# Interface mutations in a nanobody designed against a molybdopterin synthase sulfur carrier subunit

The target is the sulfur carrier subunit of molybdopterin synthase from Pezizomycotina, or possibly one domain of it. The site comprises the N-terminal segment, a strand running into a proline-containing loop, and the helix that follows, together with nearby loop residues.

Target sequence: MSTSTTFQIHYFASASTYTGKQTERLPAPLPLPQLFDTLESMYPGIKEKVLTSCGVSLGDEYVDVEADIQVMIHPGDEVAVIPPVSSG

Starting nanobody (VHH) sequence: QVQLQESGGGLVQPGGSLRLSCAASGFTSDYDWMYWVRQAPEKGLEWVSTIIVKDGSPYYKDSVKGRFTVSRDNAKNTLYLQMNSLKPEDAAQYYCAKFSLRAAARGEDGESRGQGTQVTVSS

Modelled complex:
């Protein structure tokens, strides 16, 4: 797939463990509010077991996947799924 | 294996309209996305519009909003792009594509793309 029709998603920590991947390309654009449901379709259970506690970055900026309803992930963008640091 | 065949391209004047069709053979599932991309001379592939098969939600590149409408006929397994108020910058080879989320999760190539149909806009 060309970078002109895909975006790169990066999985850290428990997200990487759950998906079995460090990164992959997905078709772009993807509406930001659809990101978690898209990942749930690919990796059943990830939404409740991993994603509910994750931050998401788009490029160099953190985004809110539920509040930023008009944001689109565009071709060539980089997205990171960042679980919180565990603290006891 | 899904195969995609685009049609409906042609020559139009600025301000004119065209309706592109994309006939899909084979299975499509609720976990599929269908979308249009285009390629103009000396440019890379550019996304135009997406429809989510599961709920029919359409999405558009900002520059085509209000002018283009994507739709799907589930019974015919056909994707459409209605293009109105065409501009010279819309001229391109238009490709229909489908992406299977389930295939991608298995580590397979999830994308199927057709051969394209040419849209030319000239006065």
């Amino acid at each position: 797939m060309s970078t002109s029709t895909t975006f790169q998603i990066h999985y850290f920590a428990s997200a990487s463990t759950y998906t079995g991947k460090q990164t992959e390309r997905l078709p772009a654009p993807l509406p930001l509010p659809q990101l978690f449901d898209t990942l749930e379709s690919m990796y059943p259970g990830i939404k409740e077991k991993v994603l509910t506690s994750c931050g998401v970055s788009l490029g160099d900026e953190y985004v809110d996947v539920e509040a930023d309803i008009q944001v689109m992930i565009h071709p060539g963008d980089e997205v990171a799924v960042i679980p919180p640091v565990s603290s006891g | 294996q899904v195969q995609l065949q685009e049609s409906g391209g042609g020559l139009v004047q600025p301000g004119g309209s065209l309706r592109l069709s994309c006939a899909a053979s084979g299975f499509t599932s609720d976990y599929d996305w269908m979308y249009w991309v285009r390629q103009a001379p000396e440019k890379g592939l550019e996304w135009v519009s997406t429809i989510i098969v599961k709920d029919g939600s359409p999405y558009y590149k900002d520059s085509v909003k209000g002018r283009f409408t994507v739709s799907r006929d589930n019974a015919k397994n056909t994707l459409y792009l209605q293009m109105n108020s065409l501009k010279p910058e819309d001229a391109a080879q238009y490709y229909c594509a489908k992406f299977s989320l389930r295939a991608a999760a298995r580590g397979e190539d999830g994308e199927s793309r057709g051969q394209g149909t040419q849209v030319t806009v000239s006065s």

All complexes described here are computed models, and the effects on binding are predicted from them rather than measured. Residues are numbered sequentially along each chain, not by an antibody scheme. Each mutant is compared with the parent sequence, meaning the best design up to that point.

## CDR1 and CDR3 side chains

Y31K, in CDR1, is predicted to impair binding. An aromatic side chain gives way to a flexible, positively charged one, but neither the starting design nor the mutant docks reliably, so contacts cannot explain the difference.

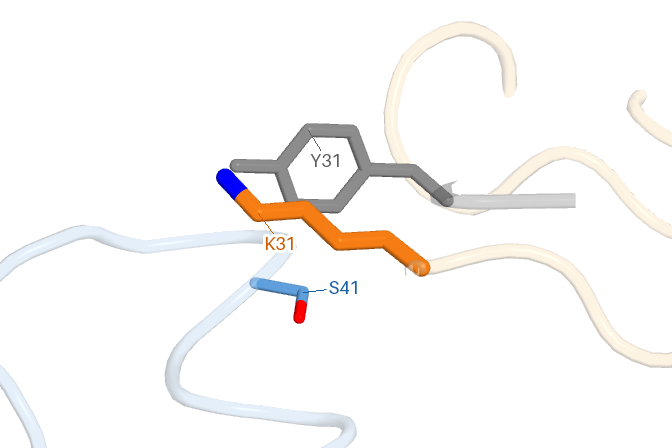
Y31K near target Ser41, with the old side chain in gray, the new one in orange and target residues in blue. Each close-up shows one of several predicted models, with close polar atoms joined by dashes; the discussion ignores those that don't recur across predictions.

A105W, in CDR3, is disfavored by the calculation. The binder's placement remains uncertain, and it is only an inference that an indole is too large to replace the methyl group here.

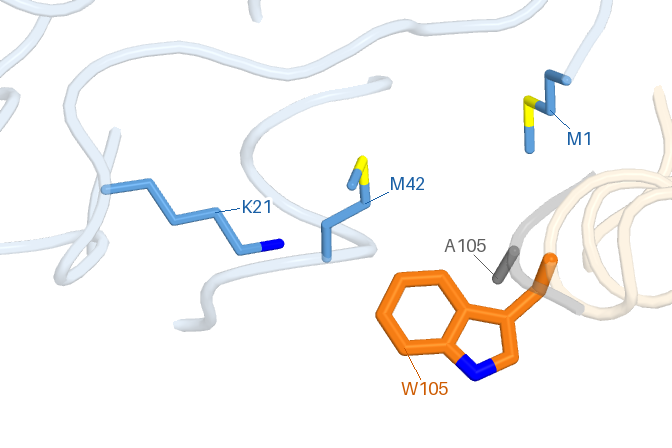
A105W with target Met1, Lys21 and Met42, the parent binder superimposed on the mutant's pose.

The CDR1 mutant W33Y is predicted to bind more weakly. Tyrosine keeps an aromatic ring, though a smaller one, and adds a hydroxyl. Without a dependable complex for either sequence, the cost cannot be assigned to size or polarity.

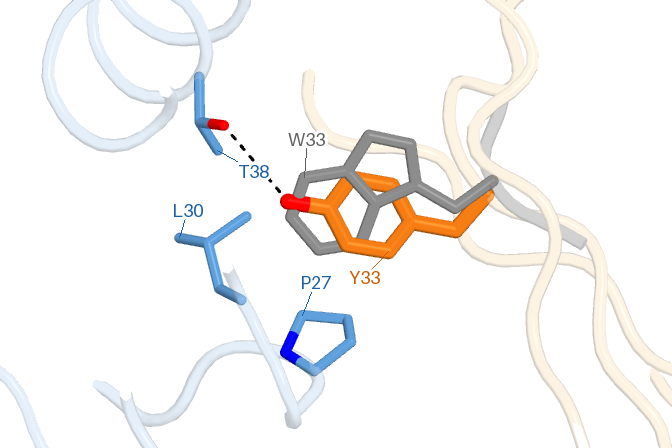
W33Y with target Pro27, Leu30 and Thr38.

L101I, in CDR3, is predicted to be deleterious. The mutation preserves size and hydrophobicity while moving the branch point next to the backbone. No well-defined interface emerges to account for the effect.

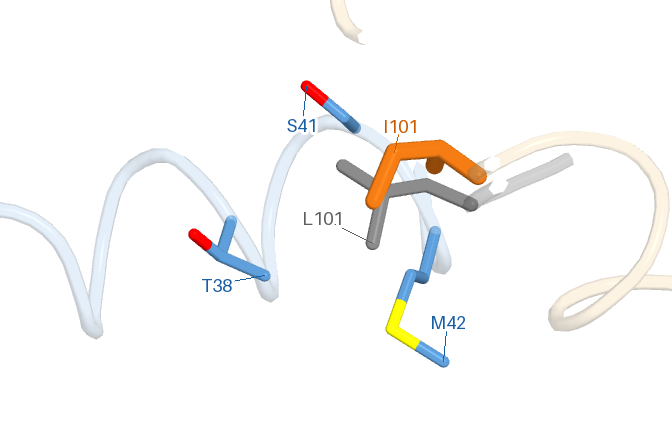
L101I with target Thr38, Ser41 and Met42.

With A105L, predicted binding is weaker. The binding mode is still unresolved, but the result suggests that the difficulty at this CDR3 position extends to aliphatic as well as aromatic bulk.

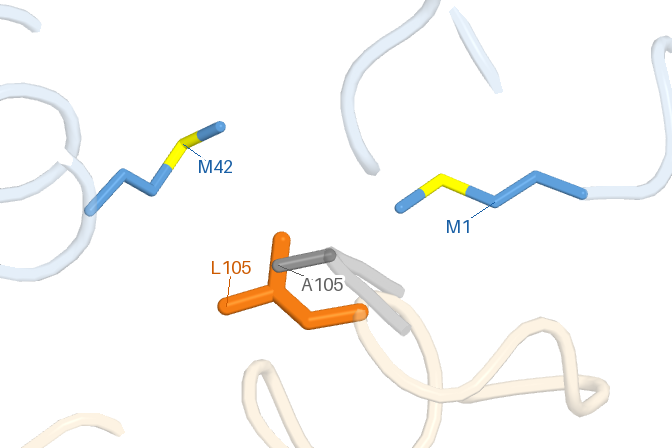
A105L with target Met1 and Met42, the parent binder overlaid on the mutant's pose.

A105I is predicted to impair binding and also yields no trustworthy complex. Tryptophan, leucine and isoleucine all fall behind alanine, so position 105 may have little room for a large hydrophobic group. The starting design remains the parent sequence.

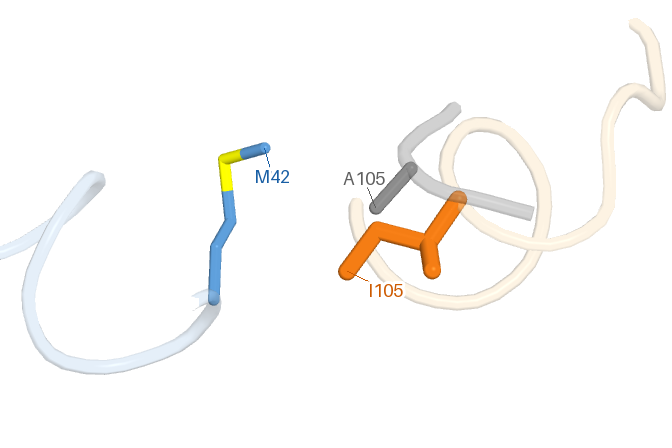
A105I with target Met42, the parent binder superimposed on the mutant's pose.

A104Q, in CDR3, is predicted to improve binding, and the nanobody now adopts a well-defined position on the target. The backbone of Gln104 hydrogen-bonds to target Lys21, while its side chain hydrogen-bonds to the backbone of target Arg25 and lies against target Met42. Glutamine plausibly suits this spot because its methylene groups can cover the methionine while its amide reaches the strand, which alanine cannot do. A104Q is carried forward.

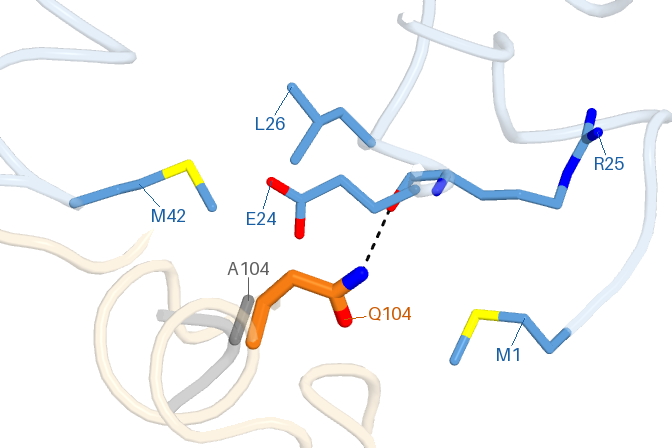
A104Q with target Met1, Glu24, Arg25, Leu26 and Met42.

## CDR2 and CDR1 at the target's loop and helix

Y59D, in CDR2, is predicted to be neutral. Tyr59 rests against target Pro31 and hydrogen-bonds to Gln34 in the target helix, whereas Asp59 contacts target Pro29 in a shifted pose. The rearrangement may compensate for the lost tyrosine contacts. The parent sequence keeps Tyr59.

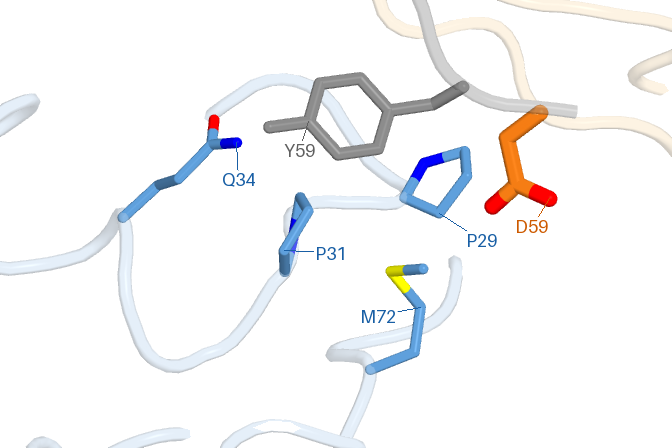
Y59D with target Pro29, Pro31, Gln34 and Met72.

Y31N leaves predicted binding about the same. Tyr31 lies against target Ser41, and Asn31 preserves that contact while adding a hydrogen bond to the serine. Hydrogen bonds also appear from the backbone of binder Leu45 to target Ser4 and from binder Gln104 to target Glu24. These bring no clear gain, perhaps because they largely replace bonds to water, and the mutation is not retained.

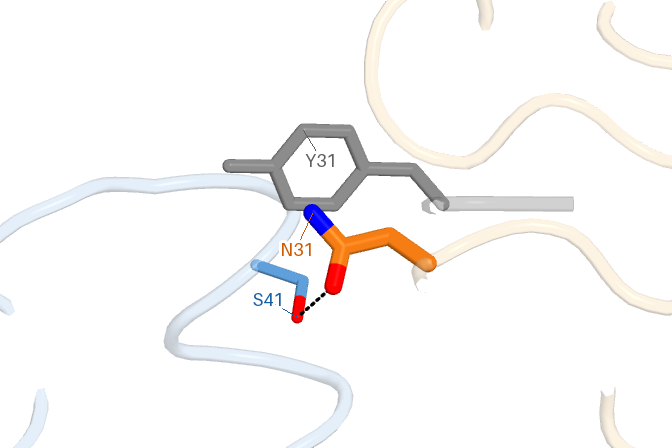
Y31N with target Ser41.

## CDR3 and CDR1 across the target's strand and helix

Q104D is predicted to be strongly deleterious. The defined binding mode is lost, along with the contacts of Gln104 to target Lys21, Arg25 and Met42. Aspartate is shorter and has no side-chain hydrogen-bond donor, and its charge would lie near target Glu24. Any of these could contribute.

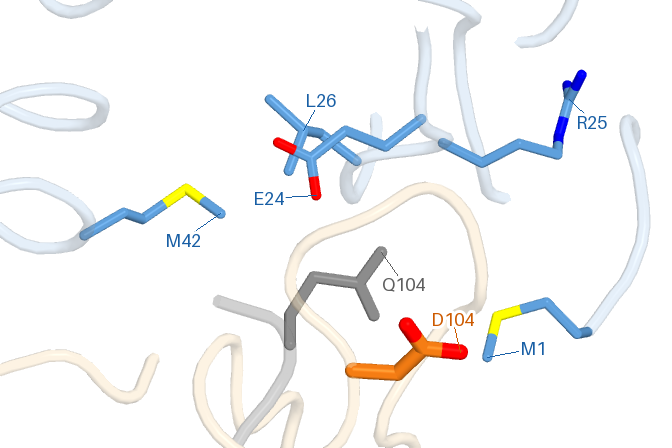
Q104D overlaid on the parent's pose, with target Met1, Glu24, Arg25, Leu26 and Met42.

For W33L, the calculation shows essentially no change. Trp33 contacts target Leu30 and Thr38, while Leu33 meets target Pro27 instead. Elsewhere, binder Phe99 gains contact with target Met1, and binder Gln104 hydrogen-bonds to target Glu24. A smaller nonpolar residue thus appears to be tolerated here, but the parent sequence is unchanged.

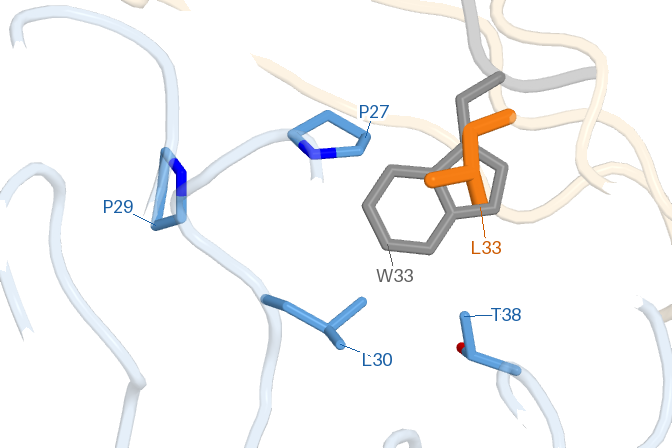
W33L with target Pro27, Pro29, Leu30 and Thr38.

L101I, now made in the presence of Gln104, is predicted to impair binding severely. Leu101 sits against Thr38 and Met42 on the target helix, and the isoleucine mutant can no longer be placed with confidence. Since this exchange is disfavored in both backgrounds, the position probably depends on side-chain shape, with β-branching disturbing either the fit or the loop conformation.

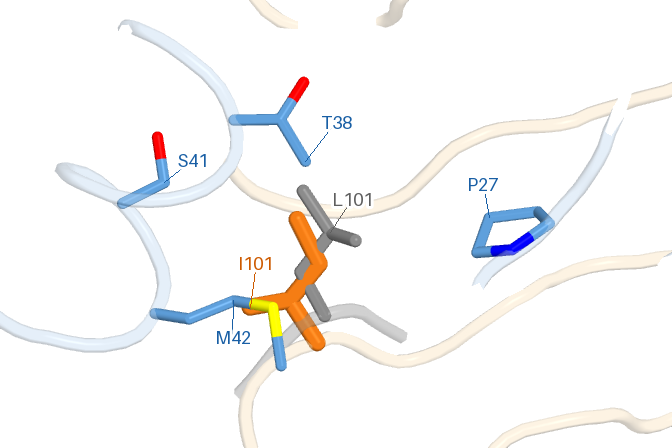
L101I with target Pro27, Thr38, Ser41 and Met42.

The Q104E mutant is predicted to bind more weakly. No reliable complex remains in which to trace the contacts with target Lys21, Arg25 and Met42. Glutamate has the reach of glutamine, which may explain why it costs less than aspartate, but it replaces the neutral amide with a charged group that cannot donate a hydrogen bond.

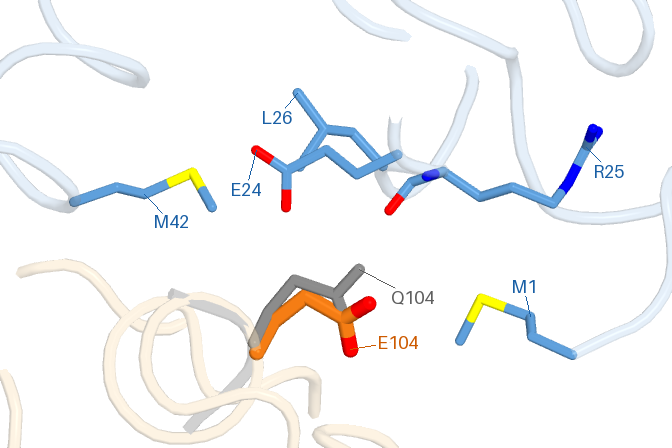
Q104E with target Met1, Glu24, Arg25, Leu26 and Met42.

Q104V is strongly disfavored by the calculation, and the docking becomes uncertain. Valine could in principle offer nonpolar surface to target Met42, but its short, branched side chain cannot bond to the backbone of target Arg25. Together, the variants at position 104 suggest that both length and the amide matter.

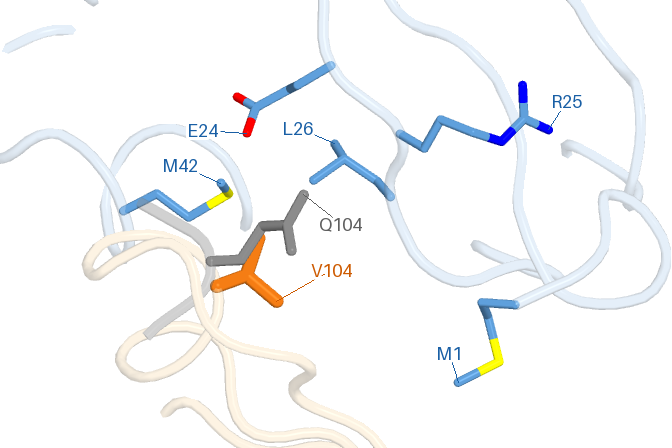
Q104V with target Met1, Glu24, Arg25, Leu26 and Met42.

F99L, in CDR3, is predicted to be deleterious. Phe99 lies against target Pro27, whereas the leucine mutant has no settled orientation on the target. Aromatic faces pair well with proline rings, and leucine probably cannot supply the same broad, flat surface.

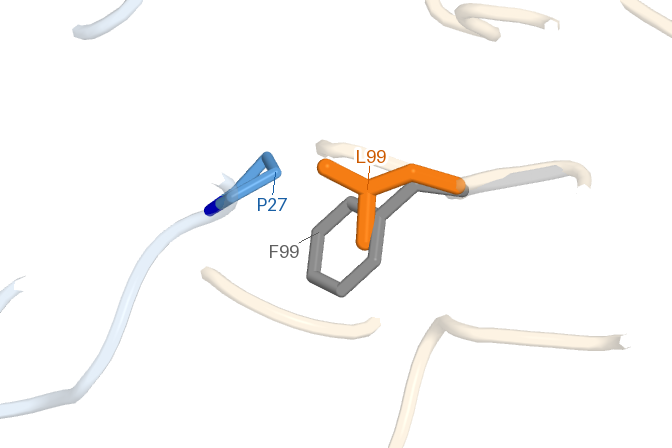
F99L superimposed on the parent's pose, with target Pro27.

With L101D, predicted binding is much weaker. The contacts of Leu101 with target Thr38 and Met42 give way to an ill-defined complex. A carboxylate would be costly to bury against this largely nonpolar patch, so position 101 seems to need hydrophobicity as well as a particular shape.

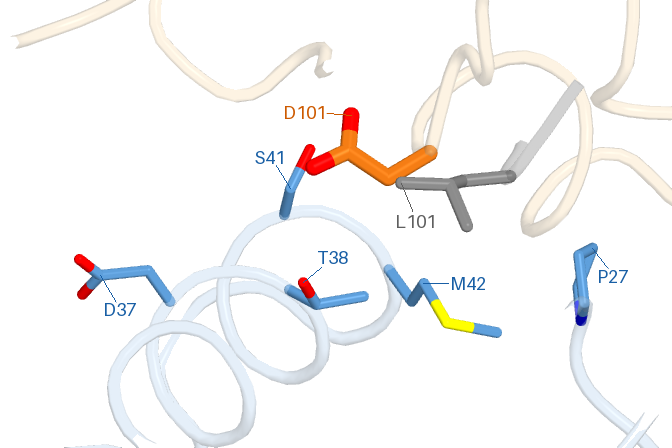
L101D with target Pro27, Asp37, Thr38, Ser41 and Met42.

A105G is predicted to be beneficial. Ala105 forms a backbone hydrogen bond to target Lys21 and contacts target Met42 and Tyr43, whereas Gly105 only grazes these residues. Elsewhere, the backbone of binder Leu45 bonds to target Ser4, binder Phe99 reaches target Met1, and binder Gln104 bonds to target Glu24. Those contacts also arise in neutral mutants, so they do not fully explain the gain. Glycine may relieve crowding or let CDR3 settle differently, consistent with the earlier penalties for larger residues. A105G joins A104Q in the parent sequence.

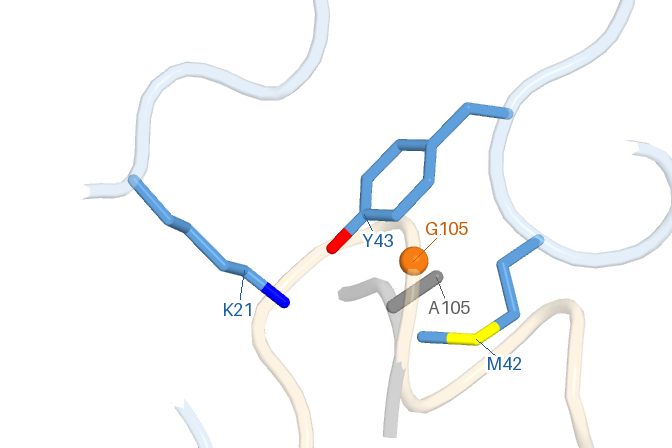
A105G with target Lys21, Met42 and Tyr43.

A103E is predicted to impair binding greatly. Ala103 makes no persistent contact with the target, yet the mutant loses its defined binding mode. Direct contacts do not explain this, although the added charge or bulk might alter the loop between binder Leu101 and Gln104. Alanine is kept.

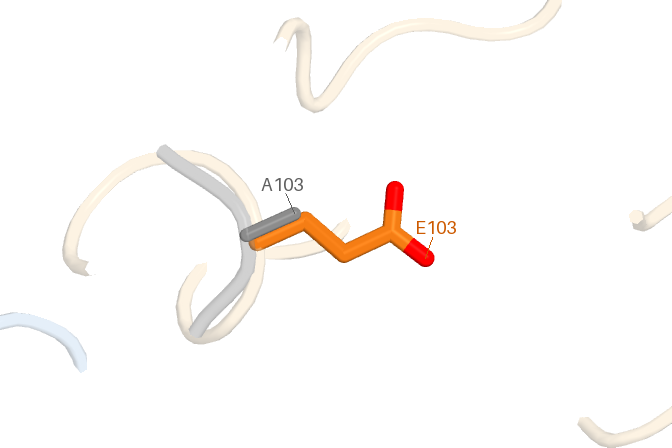
A103E, with no target residue near enough to be drawn.

The W33F mutant is predicted to bind much more tightly. In the current parent sequence, Trp33 contacts target Pro27, Leu30 and Thr38, of which Phe33 keeps Pro27 and Leu30. Binder Tyr35, Trp47 and Ile52 gain contacts with target Pro27, Thr5 and Pro31, respectively, while binder Tyr31 and Glu111 lose theirs with target Ser41 and Met1.

The smaller ring may let neighboring residues seat more closely. Leucine, which is neutral, may offer too little surface, and the disfavored tyrosine may bring a hydroxyl to a nonpolar patch, although both results come from earlier backgrounds. W33F is retained.

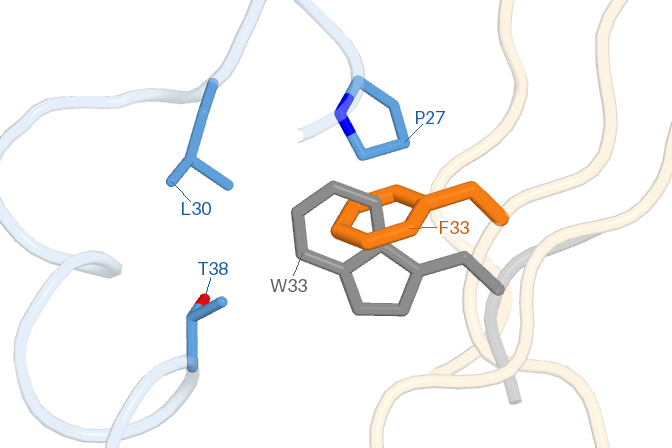
W33F with target Pro27, Leu30 and Thr38.

## The whole interface

The best design combines W33F, A104Q and A105G. Its interface is modelled with confidence, and its predicted binding is far stronger than that of the starting design.

Final sequence: QVQLQESGGGLVQPGGSLRLSCAASGFTSDYDFMYWVRQAPEKGLEWVSTIIVKDGSPYYKDSVKGRFTVSRDNAKNTLYLQMNSLKPEDAAQYYCAKFSLRAQGRGEDGESRGQGTQVTVSS

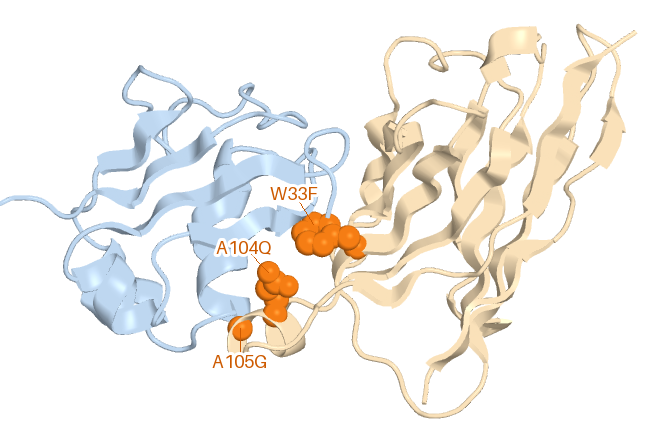
The final complex, with the target in pale blue, the binder in pale orange and the side chains that differ from the start as orange spheres.

The predictions favor a binder that covers the target's nonpolar surface and hydrogen-bonds to its strand. In CDR3, this means glutamine at 104, bonding to target Lys21, Glu24 and Arg25; leucine at 101, against target Thr38, Ser41 and Met42; and an aromatic ring at 99, against target Met1, Leu26 and Pro27. Small residues are preferred alongside, with alanine at 103 and glycine at 105. In CDR1, phenylalanine is the favored residue at 33, over target Pro27 and Leu30, while positions 31 and 59 each tolerate the small polar replacement tried.

In the model, framework residues Val37, Leu45 and Trp47 also gather around target Thr5, and binder Lys54 forms a salt bridge with target Asp37, though no mutant tests their importance. The predictions argue against acidic residues at 101, 103 and 104, β-branched residues at 101 and 104, bulk at 105, and leucine at 99. On the less certain evidence of the starting background, they also disfavor lysine at 31 and tyrosine at 33.